Scientist: A phenylalanine sits on a helix at the heart of this site, on an HPt domain-containing protein from a Saprospiraceae bacterium.

The target sequence is: MDTSIDLHLMRQIVFDDEKLLEEMIGEWIADTESRVIQMDLHFREKNQLIFKNLHDLKTNLSMISCHDLVQKCQLMIDTSVSTEKLMDEKAWSELLHEINQLIEMMKMKIV

The starting nanobody, numbered sequentially rather than by an antibody scheme, is: QVQLVESGGGLVQAGASLRLSCAASGSFDGILILSVGWYRQAPGKQRELVAAIQVVWRETNYADSVKGRFTISRDRAKNMVYLQMNSLKPEDTAVYYCNFDYLTDGKEYDSWGQGTQVTVSS

Co-folded model of the target and the binder:
């Protein structure tokens, strides 16, 4: 992944306090990992919460300025709206892989 | 918001048929419909599921008491949901409610109609 992470929004929220920034990054990682697990479970179990979680994931991605992935999530939501179909499994798995790679990059920010 | 209006109820004899209609209106822009269904409530009883379509999963569910007699269907282009009720019994007497369950902007909403009375005389 050649996507750069941008932490400027997080830095604004914590007024550039590095200790608070590390805590916010840690919270972002924990929340995003949990969401990925829940989203994959919801996909497998045909649980309608998958759409709520996918919408909420866009907020996590926006916080670190991952706009390409925000657009990918939005496209998946819009496609489900227009077709009334669940996203296909291949596209789903590719999204989760990209999010997991992003999580690993964020973990490297606090090593 | 999605608004629902039921019609097609009435008084019929046991063994007759009725077709209920549910017209959905309002803003559908950006709405993901999750399920559409019919519920019923007899006096002094709790509202119970009659039939539902799980839209994204393409599954249809019926209460055991109506299987083989009732058929739910949907016309997406007209924003209509139907309940074809055959071989009606006095036990089917109730107010029938249409329900849409949907997401918009990441939030889940439930819309209900005002209901239509079905009365089946013996």
């Amino acid at each position: 992944m050649d996507t750069s992470i941008d932490l400027h929004l997080m830095r604004q929220i914590v007024f550039d306090d590095e200790k608070l920034l590390e805590e916010m990054i840690g919270e972002w990682i924990a929340d995003t990992e949990s969401r990925v697990i829940q989203m994959d479970l919801h996909f497998r179990e045909k649980n309608q919460l998958i759409f709520k979680n996918l919408h909420d994931l866009k907020t996590n991605l926006s916080m670190i300025s991952c706009h390409d992935l925000v657009q990918k999530c939005q496209l998946m939501i819009d496609t489900s709206v227009s077709t009334e179909k669940l996203m296909d499994e291949k596209a789903w798995s590719e999204l989760l892989h990209e999010i997991n790679q992003l999580i690993e990059m964020m973990k490297m920010k606090i090593v | 918001q999605v608004q629902l209006v039921e019609s097609g109820g009435g008084l019929v004899q046991a063994g007759a048929s009725l077709r209920l209609s549910c017209a959905a209106s309002g803003s559908f822009d950006g709405i993901l419909i999750l399920s559409v269904g019919w519920y019923r409530q007899a006096p002094g009883k709790q509202r119970e599921l009659v039939a539902a379509i799980q839209v994204v999963w393409r599954e249809t569910n019926y209460a055991d008491s109506v299987k083989g007699r009732f058929t739910i269907s949907r016309d997406r282009a007209k924003n209509m949901v139907y309940l074809q009720m055959n071989s009606l019994k006095p036990e089917d007497t109730a107010v029938y409610y249409c329900n849409f369950d949907y997401l918009t902007d990441g939030k889940e909403y439930d819309s209900w109609g005002q209901g239509t009375q079905v009365t089946v005389s013996s």

How do they meet?

Colleague: All structures and binding effects here are computed predictions, with no laboratory measurement behind them. The binder's three CDR loops surround that residue, target Phe51, while polar side chains reach target Lys46, Gln48 and Glu84. Each mutant is compared with the template, the best design so far.

Scientist: What does L32T do in CDR1?

Colleague: The modelled interface deteriorates. Binder Leu32 lies against target Phe51, Ser80 and Val81, and with threonine the binder has no reliable placement. A shorter, more polar side chain probably covers this greasy patch poorly.

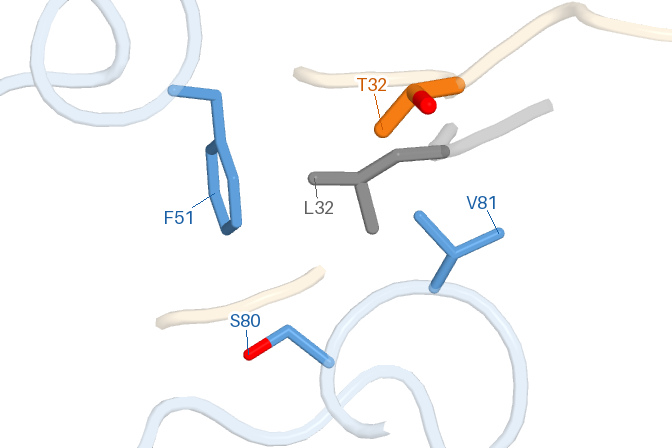
L32T near target Phe51, Ser80 and Val81, with the old side chain gray, the new one orange and target residues blue. These views use one predicted model apiece and draw its polar contacts as dashes; the description keeps to bonds found in a majority of the models.

Scientist: And L103M/E108D in CDR3?

Colleague: It outperforms in silico and becomes the template. Flexible Met103 keeps leucine's contact with target Phe51 and adds Lys52, while the shorter Asp108 gives up glutamate's hydrogen bond to target Gln48. Methionine's reach may help, but the pair doesn't separate the effects.

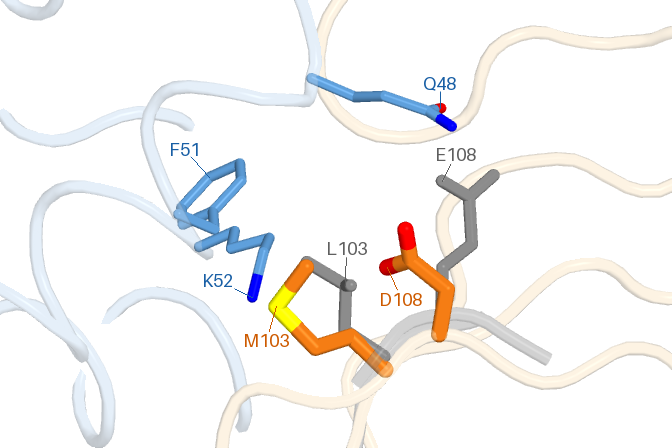
L103M/E108D with target Gln48, Phe51 and Lys52.

Scientist: What about I31T in CDR1?

Colleague: It is predicted to bind better and is carried forward. Both side chains only graze target Val81, so the contacts don't explain the gain.

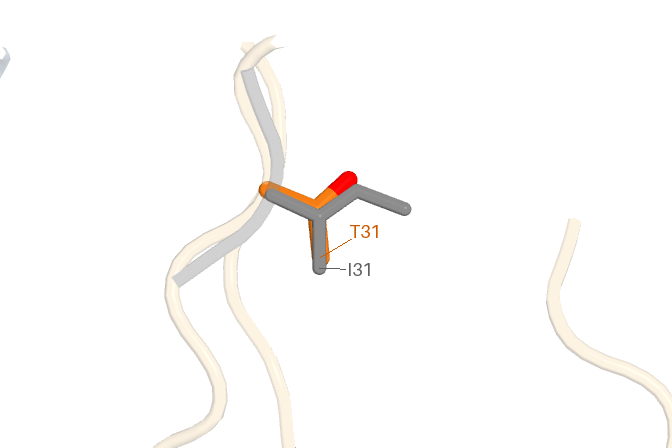
I31T, with no target residue close enough to draw.

Scientist: How does V55Y fare in CDR2?

Colleague: It underperforms badly in silico. Binder Val55 rests on target Glu84, whereas tyrosine hydrogen-bonds through its backbone to target Gln48. Neighboring Val56 gains target Gln48 and Glu84 but loses Lys85 and Leu86, suggesting that the bulky ring displaces the loop.

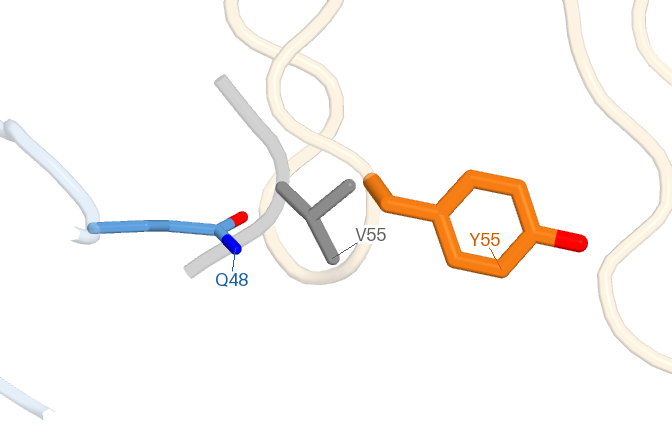
V55Y near target Gln48, with the old binder laid onto the new pose.

Scientist: Does S35T in CDR1 change anything?

Colleague: The modelled interface improves, and the template takes on Thr35. Serine only brushes target Gln48, but threonine hydrogen-bonds to it, perhaps because its extra methyl steadies the hydroxyl. Binder Gln54 also gains a hydrogen bond to the backbone of target Lys46.

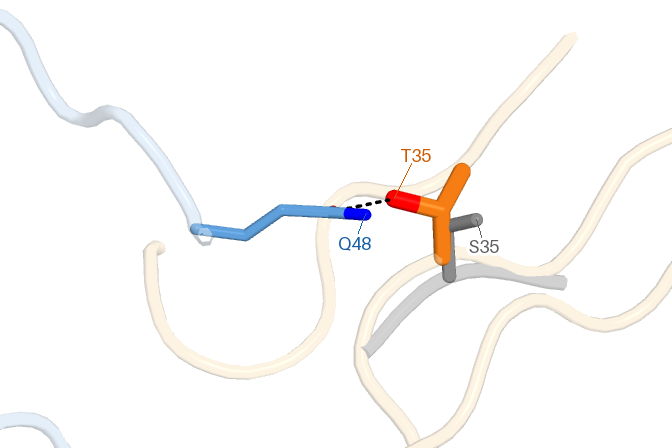
S35T beside target Gln48.

Scientist: What happens with L32D?

Colleague: Predicted binding is far worse. Leucine's packing against target Phe51, Ser80 and Val81 gives way to an uncertain binding position. Burying a carboxylate against nonpolar side chains is likely costly.

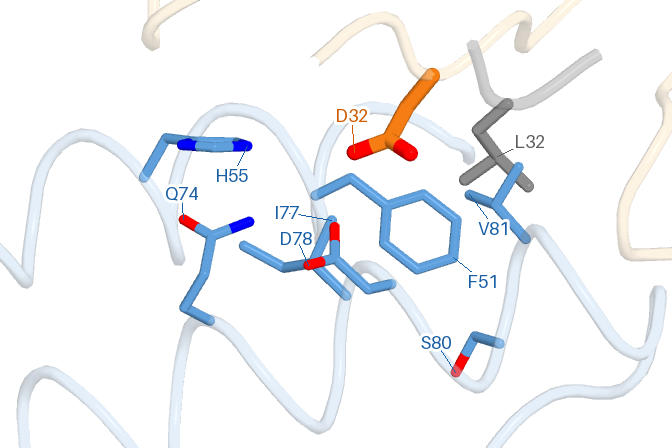
L32D amid target Phe51, His55, Gln74, Ile77, Asp78, Ser80 and Val81.

Scientist: And W57S/G106Y, across CDR2 and CDR3?

Colleague: The modelled interface deteriorates sharply. In the template, Trp57 spans target Lys46, Asn47, Gln48 and Leu86, and Gly106 makes a backbone hydrogen bond to target Lys52. The mutant finds no dependable pose. Losing the broad ring or crowding the glycine site could each be responsible.

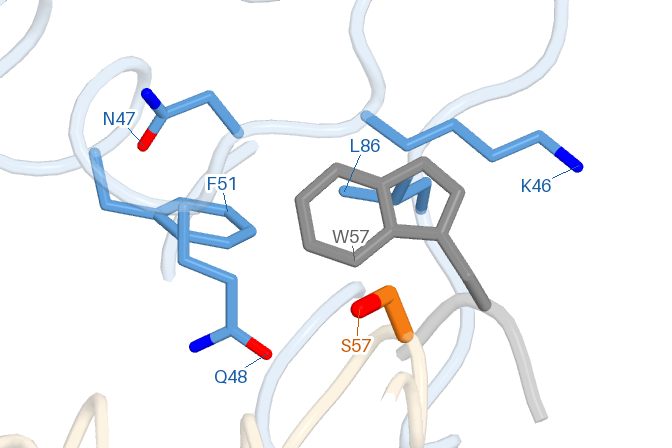
W57S with target Lys46, Asn47, Gln48, Phe51 and Leu86.

Scientist: What about L32P?

Colleague: It is predicted to bind much worse, and the model cannot place it confidently. Proline lacks leucine's reach toward target Phe51, Ser80 and Val81, and it may also distort the loop.

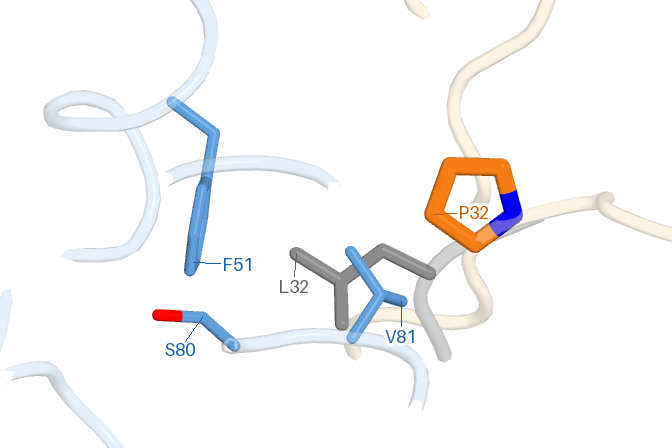
L32P near target Phe51, Ser80 and Val81.

Scientist: How does D101G/D108K do in CDR3?

Colleague: It underperforms by a wide margin in silico. Binder Asp101 sits at the fringe of target Gln48, and Asp108 lightly meets target Leu49 and Lys52. With both replaced, the pose becomes uncertain. Glycine might loosen the loop, or the new lysine might repel target Lys52.

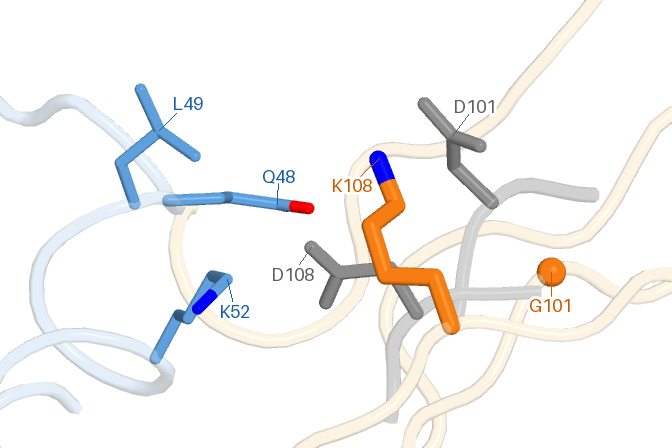
D101G/D108K with target Gln48, Leu49 and Lys52.

Scientist: What if M103L restores the leucine?

Colleague: Predicted binding is worse. Both residues contact target Phe51 and Lys52, but binder Gln54 loses its hydrogen bond and Trp57 leaves target Leu86, despite new bonds from binder Arg58 and Arg76 to the target backbone. This supports methionine's part in the earlier gain, perhaps through how it seats the binder.

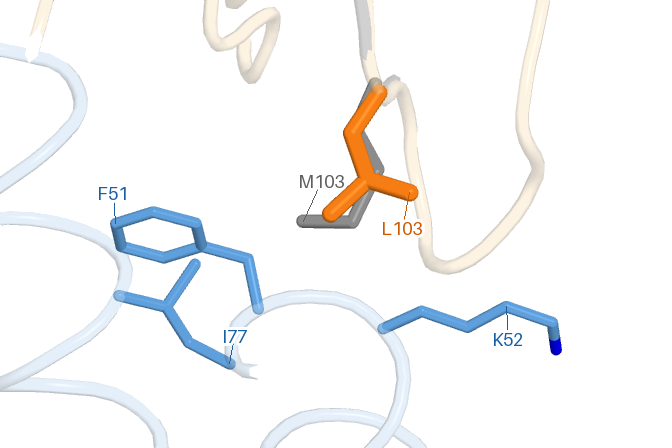
M103L with target Phe51, Lys52 and Ile77.

Scientist: And L32W?

Colleague: The modelled interface deteriorates greatly. Tryptophan keeps leucine's partners and adds target Ile77, yet binder Gln54 loses its bond to target Lys46. The ring may be too large to fit without disturbing the rest, so a wider contact need not help.

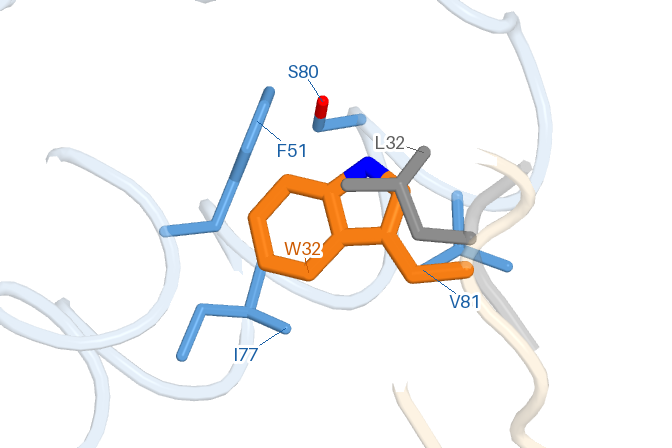
L32W with target Phe51, Ile77, Ser80 and Val81.

Scientist: What comes of L34Y/V55G?

Colleague: It is predicted to bind far worse. Binder Leu34 lies against target Gln48 and Phe51, and Val55 against Glu84. In the mutant the pose shifts, and both new residues make backbone hydrogen bonds to target Gln48. Binder Leu32 leaves target Ser80 and Val81, and Thr35 loses its bond. Either swap could drive the shift.

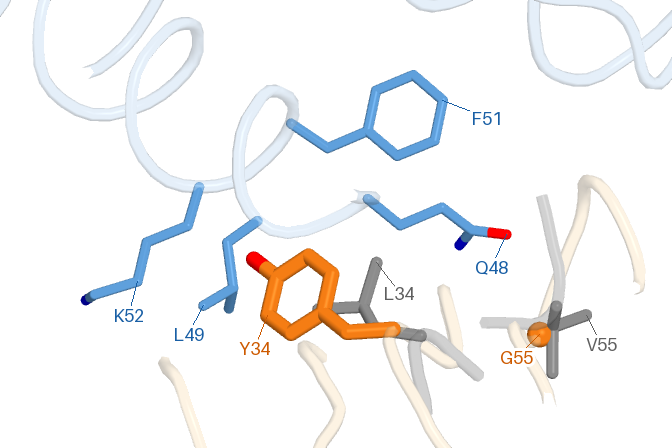
L34Y/V55G with target Gln48, Leu49, Phe51 and Lys52, the old binder laid onto the new pose.

Scientist: What does G106D do?

Colleague: It underperforms in silico. Aspartate touches target His55, but glycine's backbone hydrogen bond to target Lys52 disappears. That bond may depend on a backbone shape that glycine adopts more easily.

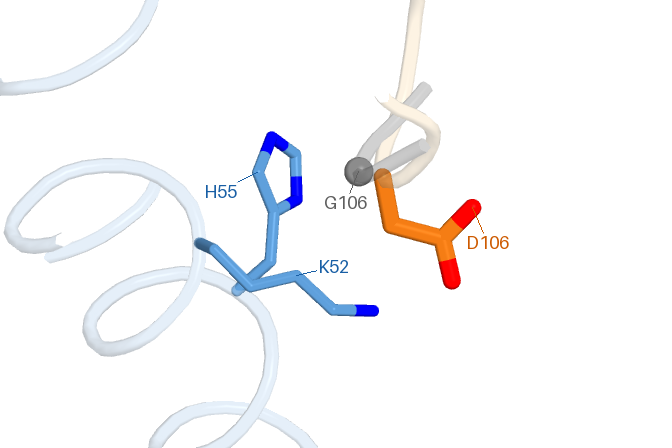
G106D with target Lys52 and His55.

Scientist: And R58H/M103F?

Colleague: The modelled interface improves, making this the template. Binder Phe103 keeps methionine's contacts with target Phe51 and Lys52 and extends to His55. His58, like the arginine before it, only skims the target loop around Glu84, while binder Leu32 and Val56 now meet that glutamate. An aromatic ring plausibly suits target Phe51 and His55, though neither swap is tested alone.

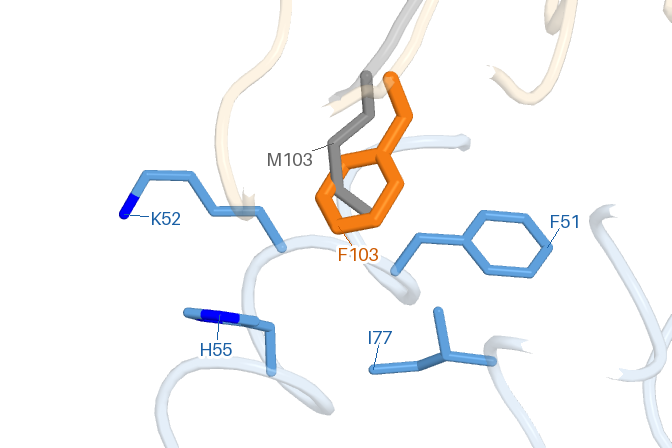
M103F with target Phe51, Lys52, His55 and Ile77.

Scientist: How about L32S/L34A?

Colleague: Predicted binding becomes much worse. Ser32 retains only target Phe51, losing Ser80, Val81 and Glu84, and Ala34 keeps target Gln48 but loses Phe51. Shrinking both leucines probably leaves gaps that new hydrogen bonds elsewhere cannot offset.

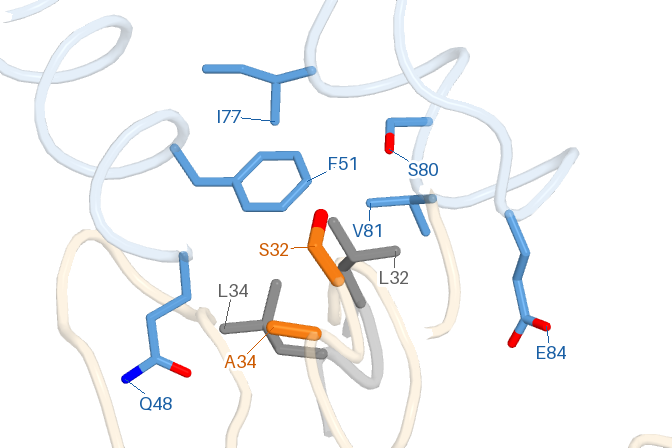
L32S/L34A with target Gln48, Phe51, Ile77, Ser80, Val81 and Glu84.

Scientist: What happens with V56H/G106H?

Colleague: It underperforms heavily in silico. Binder Val56 nestles among target Phe51, Glu84, Lys85 and Leu86, while Gly106 in this template only skirts target Lys52, His55 and Asp56. With the histidines, no trustworthy pose emerges. A larger, polar ring could crowd either spot.

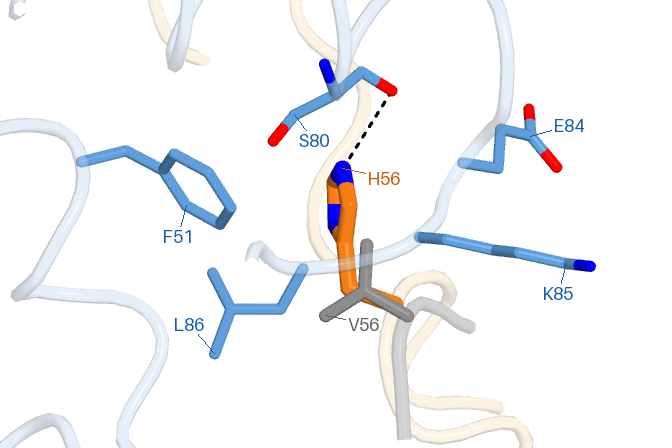
V56H with target Phe51, Ser80, Glu84, Lys85 and Leu86.

Scientist: And W57Y?

Colleague: It is predicted to bind worse. Tyrosine holds target Lys46 and Leu86 but loses tryptophan's contacts with Asn47 and Gln48, and binder Asp101 loses a hydrogen bond to target Gln48. The smaller ring seems unable to span this surface.

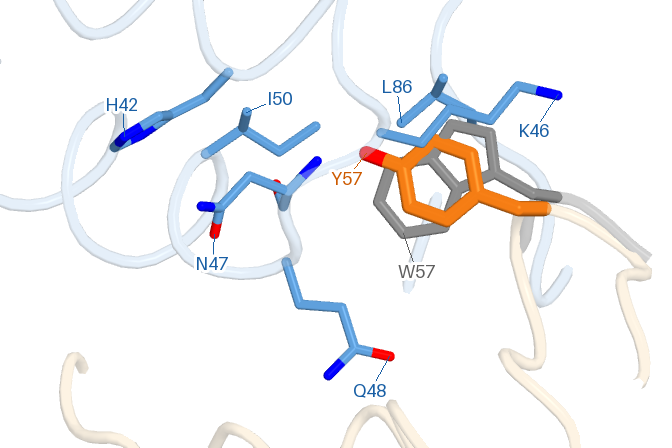
W57Y with target His42, Lys46, Asn47, Gln48, Ile50 and Leu86.

Scientist: What about I33A in CDR1?

Colleague: The modelled interface is essentially unchanged, so the template stays. Either residue only grazes target Glu84, suggesting that this side chain contributes little. Binder Arg76 gains a bond to the backbone of target Val81 without evident benefit.

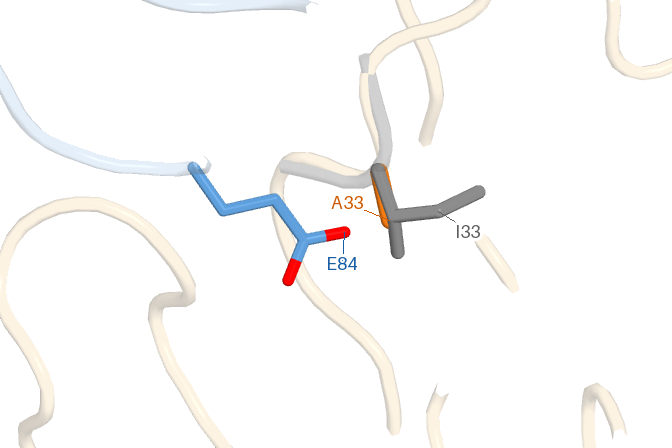
I33A near target Glu84.

Scientist: Which design is best overall?

Colleague: The one carrying I31T/S35T/R58H/L103F/E108D. It is predicted to bind far better than the start, with a confidently modelled interface.

Its sequence is: QVQLVESGGGLVQAGASLRLSCAASGSFDGTLILTVGWYRQAPGKQRELVAAIQVVWHETNYADSVKGRFTISRDRAKNMVYLQMNSLKPEDTAVYYCNFDYFTDGKDYDSWGQGTQVTVSS

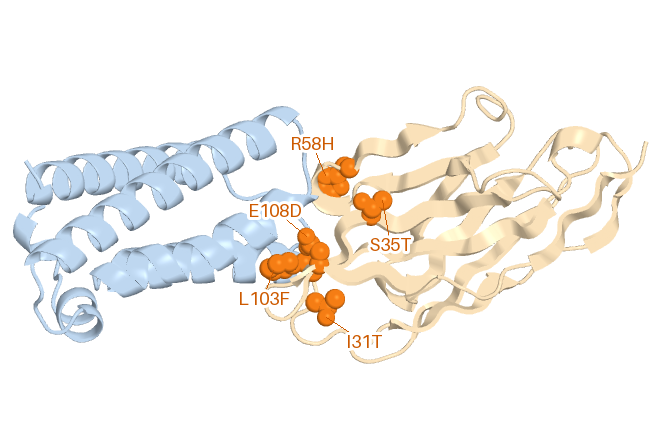
The final complex, with the target pale blue, the binder pale orange and side chains that differ from the start as orange spheres.

Scientist: So what does this target want from a binder?

Colleague: The predictions favor well-fitted nonpolar side chains around target Phe51: binder Leu32, Leu34, Val56 and Phe103, whose ring also reaches target His55. Beside them, binder Trp57 supplies a broad ring across target Lys46 to Gln48, and compact Val55 rests on target Glu84.

Polar contacts complete the modelled interface. Binder Thr35 and Asp101 hydrogen-bond to target Gln48, and Gln54 and Glu59 engage target Lys46. Framework Arg74 and Arg76 form salt bridges with target Glu84, though these arginines, Gln54 and Glu59 are never swapped. Thr31 is favored for no clear reason, and binder position 33 tolerates alanine.

In the binder, the predictions argue against smaller, polar, rigid or oversized replacements for Leu32, tyrosine at 55, a smaller ring at 57 and aspartate in place of Gly106. They also disfavor removing the acids at 101 and 108 together.